# Antibody Fv design against arsenate reductase

The target is bacterial arsenate reductase: MSGQVTIYHNPRCGKSRDTLKLIEDKGISPAIVEYLKEPPSAAELTRILGLLGKRPAEILRKKEAAEAGIDPAGLDDDALIRAMVANPIVIERPIVVTDTKAALGRPPESVLAIL

Starting Fv, with heavy (HC) and light (LC) chains each numbered sequentially: VH: QVQLPESGPRLVKPSETLSLTCSVSGESNTSINIEWTWIRQHPGKGLEWIGNINQRGLKFYSPSLKTRLTISIDTSKNQFYLRLNSATAADTAVYYCARDSAQKIGGALLYMSIDVWGQGTTVTVSS VL: DIVMTQSPLSLPVTPGEPASISCRSSQSDDDDDDGSQLDWYLQKPGQSPQLLIYLASNRLSGVPDRFSGSGSGTYFTLKISRVEAEDVGVYYCMQLNILYDTFGQGTKVEIK

Predicted structure:
Amino acid sequence: MSGQVTIYHNPRCGKSRDTLKLIEDKGISPAIVEYLKEPPSAAELTRILGLLGKRPAEILRKKEAAEAGIDPAGLDDDALIRAMVANPIVIERPIVVTDTKAALGRPPESVLAIL
Amino acid sequence: QVQLPESGPRLVKPSETLSLTCSVSGESNTSINIEWTWIRQHPGKGLEWIGNINQRGLKFYSPSLKTRLTISIDTSKNQFYLRLNSATAADTAVYYCARDSAQKIGGALLYMSIDVWGQGTTVTVSS
Amino acid sequence: DIVMTQSPLSLPVTPGEPASISCRSSQSDDDDDDGSQLDWYLQKPGQSPQLLIYLASNRLSGVPDRFSGSGSGTYFTLKISRVEAEDVGVYYCMQLNILYDTFGQGTKVEIK
Repeated sequence: MSGQVTIYHNPRCGKSRDTLKLIEDKGISPAIVEYLKEPPSAAELTRILGLLGKRPAEILRKKEAAEAGIDPAGLDDDALIRAMVANPIVIERPIVVTDTKAALGRPPESVLAIL
Repeated sequence: QVQLPESGPRLVKPSETLSLTCSVSGESNTSINIEWTWIRQHPGKGLEWIGNINQRGLKFYSPSLKTRLTISIDTSKNQFYLRLNSATAADTAVYYCARDSAQKIGGALLYMSIDVWGQGTTVTVSS
Repeated sequence: DIVMTQSPLSLPVTPGEPASISCRSSQSDDDDDDGSQLDWYLQKPGQSPQLLIYLASNRLSGVPDRFSGSGSGTYFTLKISRVEAEDVGVYYCMQLNILYDTFGQGTKVEIK
């Protein structure tokens, strides 16, 4: 494997742009997934959450979830993951993924630990 | 130096498809830091954002136009396109194509905004 | 849908005097806690629009320092410290949302 770094990116998000810059400043050319235009599958989001060590509610954008009618208290993790991939605006970003690790770029510098 | 001439029919009949081409010249750009954008300006009114597309064909559309709108790109020709189905008189406007590119904040390229505009082309929808 | 409201819609000015234009959003764009993704454009008579200010307060290179922007959340202001004749035209704010952008109605600045 080539040791691919992937960023789940939104160019309209300041922290997502800052995180991408930090990756590029390390001399890395990441694979960029604009997840709002091409959402991850439920299986892919499940894998990412496993690498993050987080439950789906921990990366849920609460304002956007409320606007979408998604109440995490009323859903188990599988149901919440399915709701999130159907409404990708509710997924917190950016997420940086390697073959074995993932980090949320909030703050952006947090991703440096996995690069 | 980047230029974005718009072209296409200036008169469109109601119910027909409005089709425009933006030809990009002066710079070829495959960076993820560039998006191509359509904007229109109705007679005697302000600007309306229509939608955008990047070099990979990923796009966002204005919610008000989404059901009738297609934006596409042909990177081999350095062109991107607007199609608006089922035209009505309300679609009469000056149509601009534009470049959305990364701007510096504190010396780094961190923010996307529309920094180059075409000259605009007037499309009239009339029977 | 987001509505951007500019005030005033028409602003006659005397050269050398200050000018101030406001832009109010019906909804904050803030997914990063400060809500500052707002740009300002000027459309001079007979010309295409041009970017002046990005991310609320950053002047594009080549824009005179008499232009300044401020604000966050749902309320933003563009100020011209001393209006010059070349500053006439229609000023637009635009809020960047995650999925789409929205222009204000425009403010026509003209010499009285």

All structures and binding effects here are computed predictions that only experiments could confirm.

1. Introducing HC L58I/L110V and LC Q37D is predicted to lower binding to the target. The edits put beta-branched side chains in CDR-H2 and CDR-H3 and a negative charge in CDR-L1. Neither this candidate nor the starting Fv can be placed reliably on the target, so contacts cannot explain the loss. The starting Fv remains the reference, the best design so far and the basis for the next candidate.

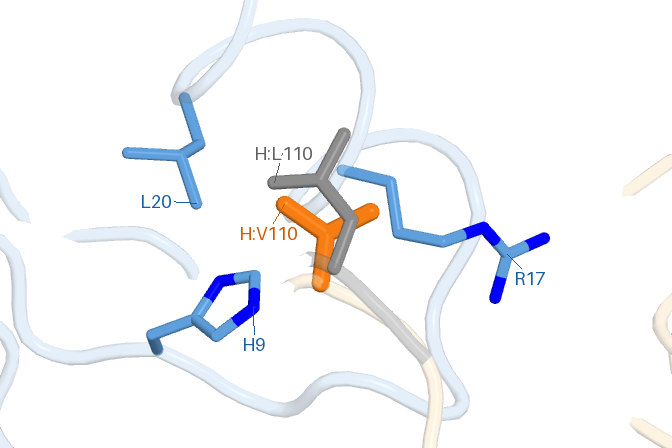
HC L110V near target H9, R17 and L20, with the old binder overlaid on the new pose, the old side chain gray, the new one orange and target residues blue. These views use one predicted model apiece and draw its polar contacts as dashes; a bond that most other predictions lack is treated as absent in the text.

2. Relative to the reference, HC G106S with LC I98V is predicted to bind better. The model now settles on a definite pose, in which the backbone of LC V98 in CDR-L3 hydrogen-bonds to target R12. HC S106 in CDR-H3 has no lasting contact with the target. The smaller valine may let its loop approach the arginine, or replacing glycine may stiffen CDR-H3, but the two effects cannot be separated. Both edits carry forward.

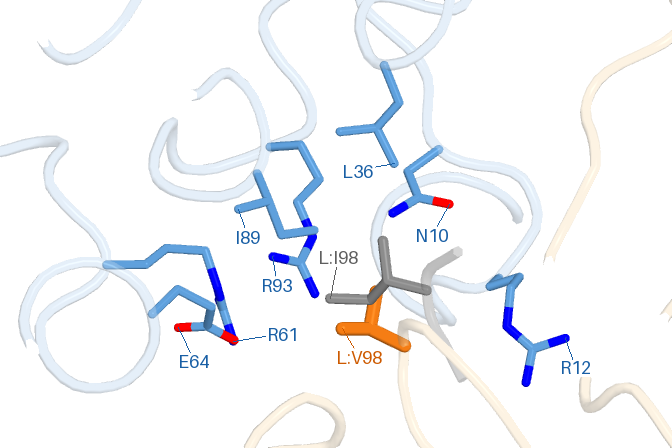
LC I98V among target N10, R12, R61, E64 and I89.

3. The HC R56I/L58I/L110V variant is one to drop, with far weaker predicted binding. In the reference's CDR-H2, HC R56 forms a salt bridge with target E34, lies against target I32 and hydrogen-bonds through its backbone to target K37. HC L58 rests on target P11 and E34, while HC L110 only grazes the helix carrying target R17, D18 and K21. The candidate has no dependable pose. Removing the salt bridge may contribute, although the other two edits also appear in the unsuccessful candidate 1.

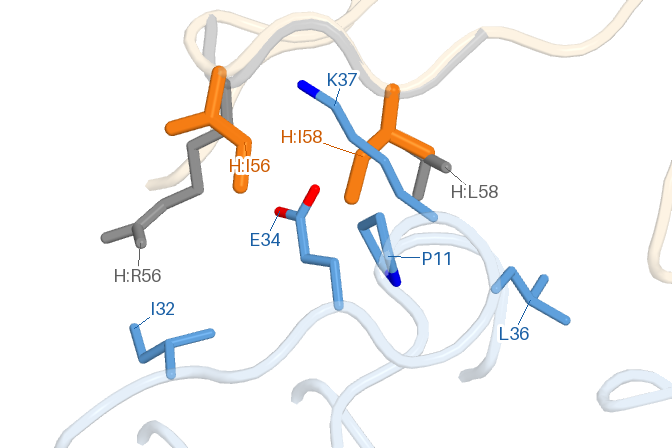
HC R56I/L58I overlaid on the earlier pose, with target P11, I32, E34, L36 and K37.

4. Introducing HC N33S and LC V98P is expected to weaken binding. HC N33 in CDR-H1 only brushes target H9 and R17 in the reference, whereas LC V98 makes the backbone hydrogen bond to target R12. Proline restricts backbone geometry and could disturb that bond, but the candidate's placement is too uncertain to tell. The reference stands.

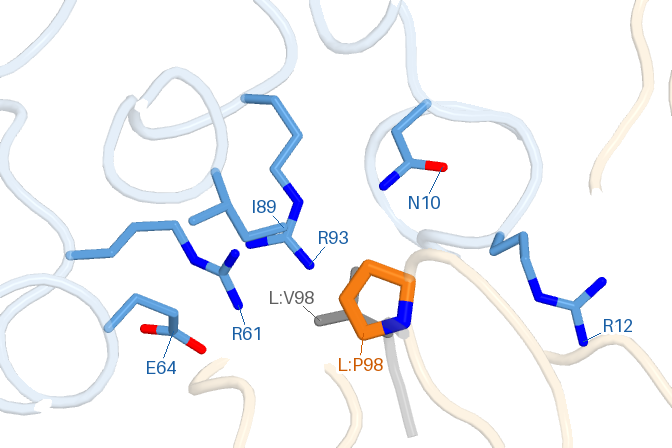
LC V98P with target N10, R12, R61, E64 and I89.

5. Compared with the reference, HC A108S/L109V is expected to bind better. In CDR-H3, HC A108 only just reaches target K21, while the serine hydrogen-bonds to target E24 through both its hydroxyl and its backbone. HC L109 lies against target D18, while the valine sits on target R17, L20 and K21, where leucine and the hydrocarbon stems of the basic residues plausibly suit a compact nonpolar group. The whole pose also shifts: HC N54 loses its hydrogen bond to target E34, HC R56 moves its packing from target E34 to K37, and HC N33 gains a hydrogen bond to that lysine. This candidate becomes the reference.

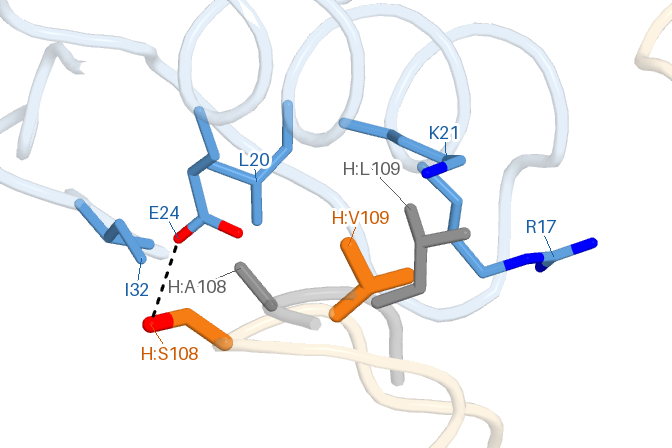
HC A108S/L109V beside target R17, L20, K21 and E24, with the old binder overlaid on the new pose.

6. The HC I32Q/N52W/M112W variant is dropped, as it is modelled to bind much worse. In the reference, the backbone of HC I32 in CDR-H1 hydrogen-bonds to target K37, HC N52 in CDR-H2 lightly touches target R12, and HC M112 in CDR-H3 rests against target P11 and R12. Two tryptophans may overcrowd the space around that arginine, though there is no reliable pose to confirm it.

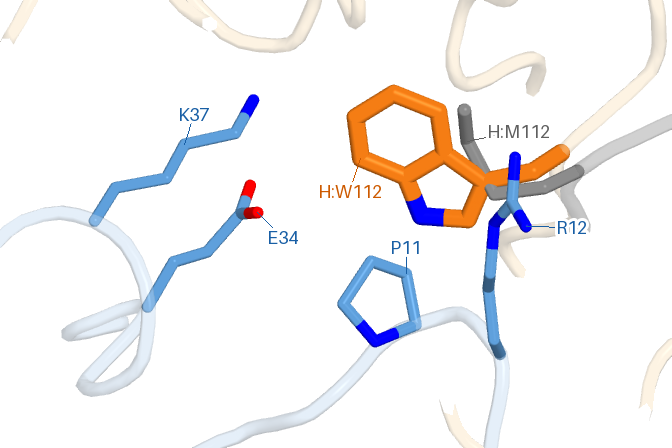
HC M112W with target P11, R12, E34 and K37.

7. Introducing HC L58V and LC L99F is predicted to lower binding sharply. The reference has HC L58 against target L36, and LC L99 of CDR-L3 against target E64. Valine shortens the reach toward a hydrophobic partner, and phenylalanine brings a bulky ring beside a carboxylate. Either could be costly, but the model cannot place this candidate with confidence. Neither edit is kept.

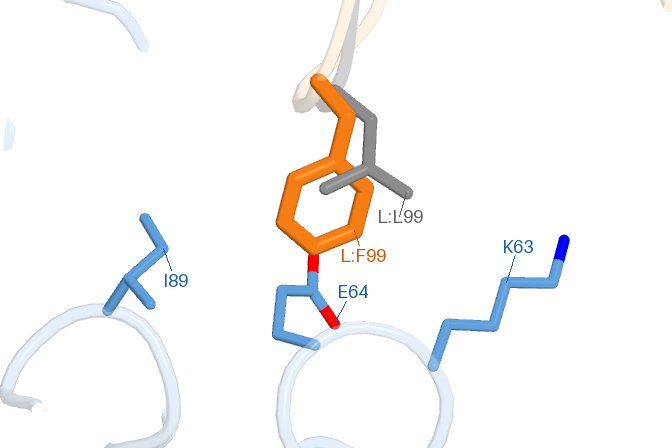
LC L99F overlaid on the earlier pose, with target K63, E64 and I89.

8. Relative to the reference, HC N33S/S108D with LC D33N is predicted to bind far worse. HC D108 replaces the hydrogen bonds to target E24 with a close approach of like charges, and neighbouring HC V109 lifts off target R17 and L20. HC S33 lacks the asparagine's hydrogen bond to target K37. In CDR-L1, LC N33 removes a negative charge near target D18 but gives up a salt bridge with target K15. Each edit costs a polar interaction, so the blame may be shared. The reference is unchanged.

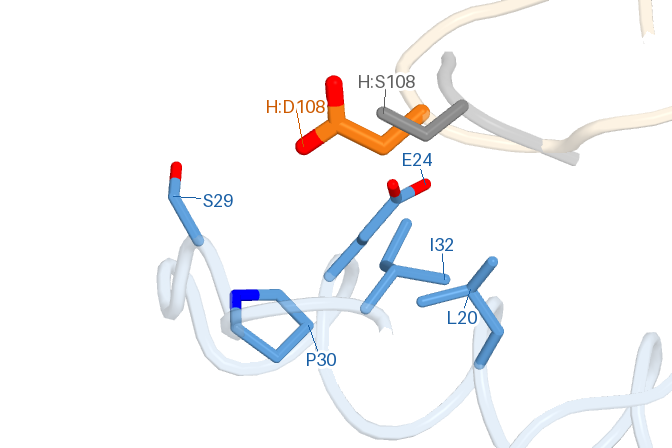
HC S108D with target L20, E24, S29, P30 and I32.

9. The LC D32N/Q37D/N97Q variant is a keeper, with better predicted binding. LC Q37 hydrogen-bonds to target R17 and the backbone of target R12, and the aspartate instead forms a salt bridge with R17. Also in CDR-L1, LC D32N trades a salt bridge with target R106 for contact with target G14, and LC D31 gains a backbone-to-backbone hydrogen bond with target K15. LC position 97 in CDR-L3 has no stable contact before or after. The new charge pair is a plausible source of the gain, but LC Q37D is also in candidate 1, so any benefit may depend on context.

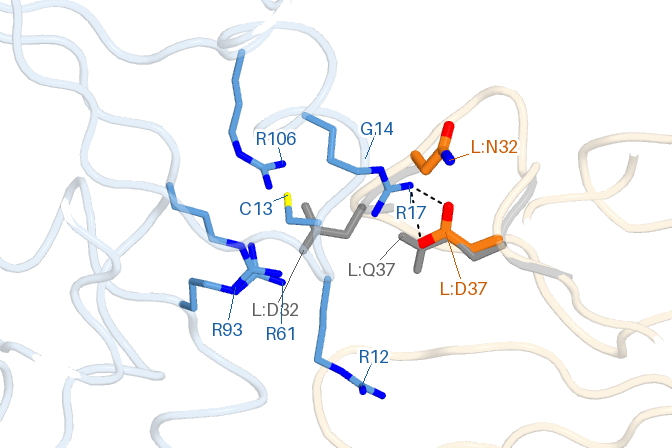
LC D32N/Q37D with target R12, G14, R17 and R106.

10. Introducing HC R56V and LC D33S is expected to raise binding. HC V56 lies against target K37 as the arginine does, without putting a positive charge beside the lysine. LC S33 exchanges the salt bridge with target K15 for a hydrogen bond to target D18, an acid that should suit a hydroxyl better than another carboxylate. Elsewhere, LC V98 settles against target R12 and LC N32 leaves target G14. Both edits may ease repulsion, and both enter the reference.

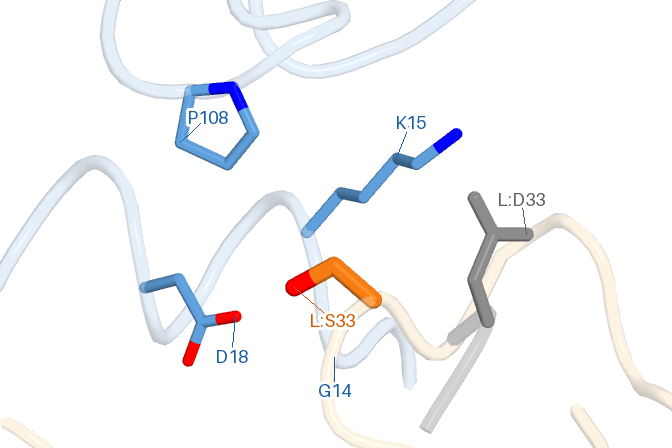
LC D33S with target G14, K15, D18 and P108.

11. Relative to the reference, LC L96V/L99E is expected to bind about the same. LC position 96 in CDR-L3 only skims target R12 with either side chain. LC E99 keeps the leucine's contact with target I89 but brings its charge close to target E64 and E67. LC Q97 gains a backbone hydrogen bond to target R12, while HC K66 loses a salt bridge with target E67 and LC D31 loses its packing with target C13. These changes may roughly cancel, and the reference stays.

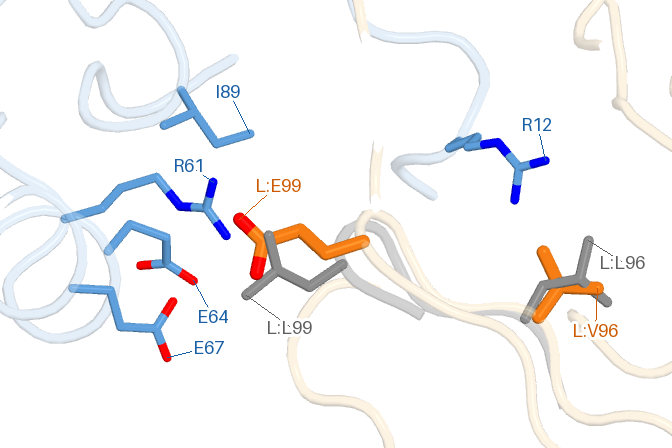
LC L96V/L99E with target R12, R61, E64, E67 and I89.

12. The variant with HC L58G and LC S33K is discarded, its computed binding being much weaker. Glycine removes the side chain that rests on target L36, and the lysine finds no steady partner to replace the serine's hydrogen bond to target D18. The losses spread: LC D31 gives up its backbone hydrogen bonds with target G14 and K15, and HC M112 comes away from target R12. This suggests that one or both edited positions help seat the wider interface.

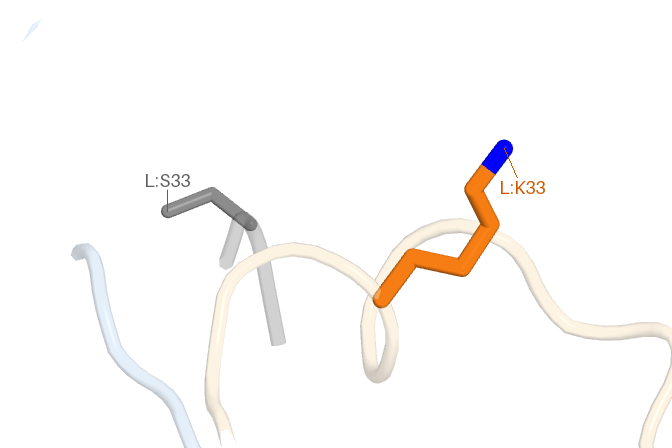
LC S33K, with the old binder overlaid on the new pose and no target residue near enough to draw.

13. Introducing HC N33S and LC D37Y is predicted to reduce binding greatly. HC N33 has only marginal contact with target E34 and K37 in the reference, while LC D37 holds the salt bridge with target R17. Replacing that carboxylate with a large neutral ring is a likely cause. However, the candidate's pose is unresolved, and HC N33S also accompanies the losses in candidates 4 and 8. Neither edit carries forward.

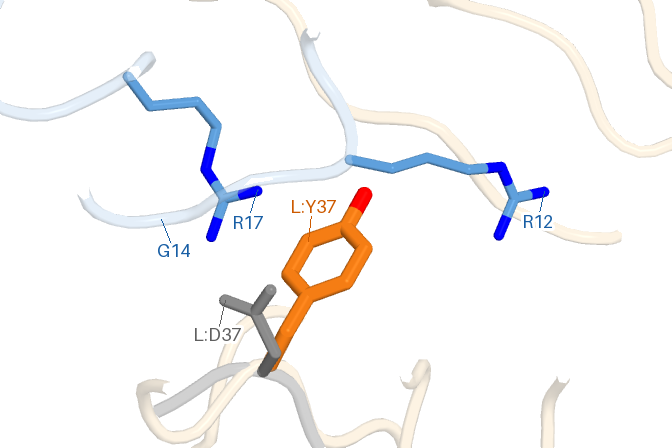
LC D37Y overlaid on the earlier pose, with target R12, G14 and R17.

14. Against the reference, HC M112L with LC S36I/L99E is modelled to bind better. HC L112 preserves the methionine's contact with target R12, and LC position 36 in CDR-L1 has no steady contact in either form. LC E99 gives up the leucine's packing with target E64 and I89 and forms a salt bridge with target R61, though it remains near the charge of E64. LC D30 gains a backbone hydrogen bond to target R106, and LC D101 loses a salt bridge with target R12. Candidate 11 carries the same glutamate without the R61 pairing or a gain, so the accompanying edits probably matter. All three edits are kept.

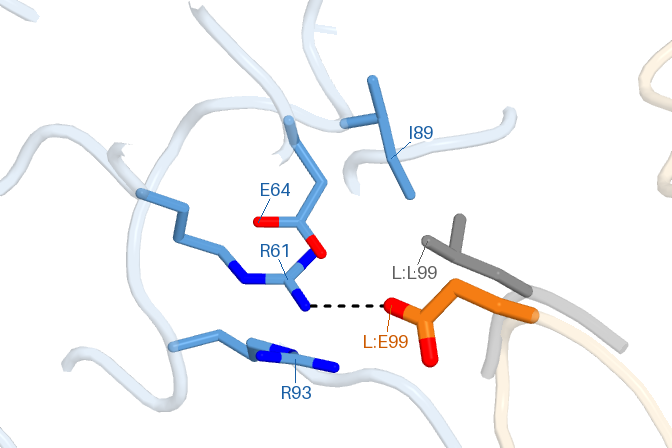
LC L99E with target R61, E64, I89 and R93.

Candidate 14 is the best design overall, with a confidently modelled interface and far better predicted binding than the start. It carries HC R56V/G106S/A108S/L109V/M112L and LC D32N/D33S/S36I/Q37D/N97Q/I98V/L99E.

Final sequence: VH: QVQLPESGPRLVKPSETLSLTCSVSGESNTSINIEWTWIRQHPGKGLEWIGNINQVGLKFYSPSLKTRLTISIDTSKNQFYLRLNSATAADTAVYYCARDSAQKISGSVLYLSIDVWGQGTTVTVSS VL: DIVMTQSPLSLPVTPGEPASISCRSSQSDDDNSDGIDLDWYLQKPGQSPQLLIYLASNRLSGVPDRFSGSGSGTYFTLKISRVEAEDVGVYYCMQLQVEYDTFGQGTKVEIK

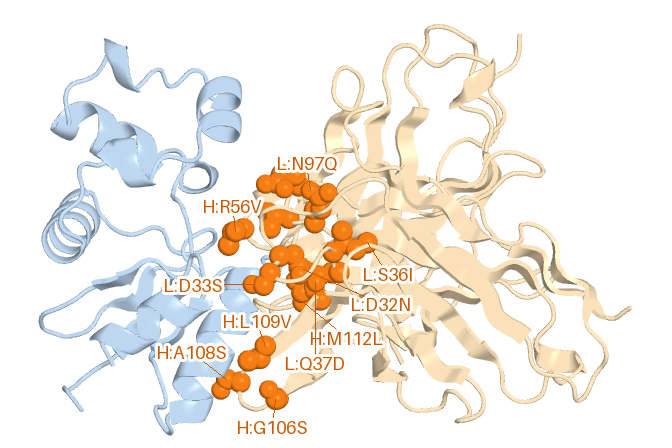
The final complex, with the target pale blue, the binder pale orange and side chains that differ from the start as orange spheres.

The predictions favor a binder that meets this target's arginines with well-placed acids. HC E35 and HC D100 pair with target R12, LC D37 with target R17, and LC E99 with target R61. LC D31 pairs with target R61, R93 and R106, despite nearby E92, while its backbone bonds to target G14 and K15. Opposite the acidic target D18 and E24, the preference is for small neutral hydrogen-bonders, LC S33 and HC S108 respectively.

Small to medium aliphatic side chains supply much of the modelled packing: HC V56 on target K37, HC L58 on target L36, HC V109 on target R17, L20 and K21, and HC L112 and LC V98 on target R12. The original aromatics HC F60 and HC Y111 cover target I89 and R17 respectively.

The predictions disfavor an acid at HC 108, lysine at LC 33, proline at LC 98, serine at HC 33, valine at HC 110, and shortening or reshaping HC L58. They also disfavor new aromatic bulk at HC 52, HC 112, LC 37 or LC 99. Because every candidate combines edits, each of these preferences is an inference.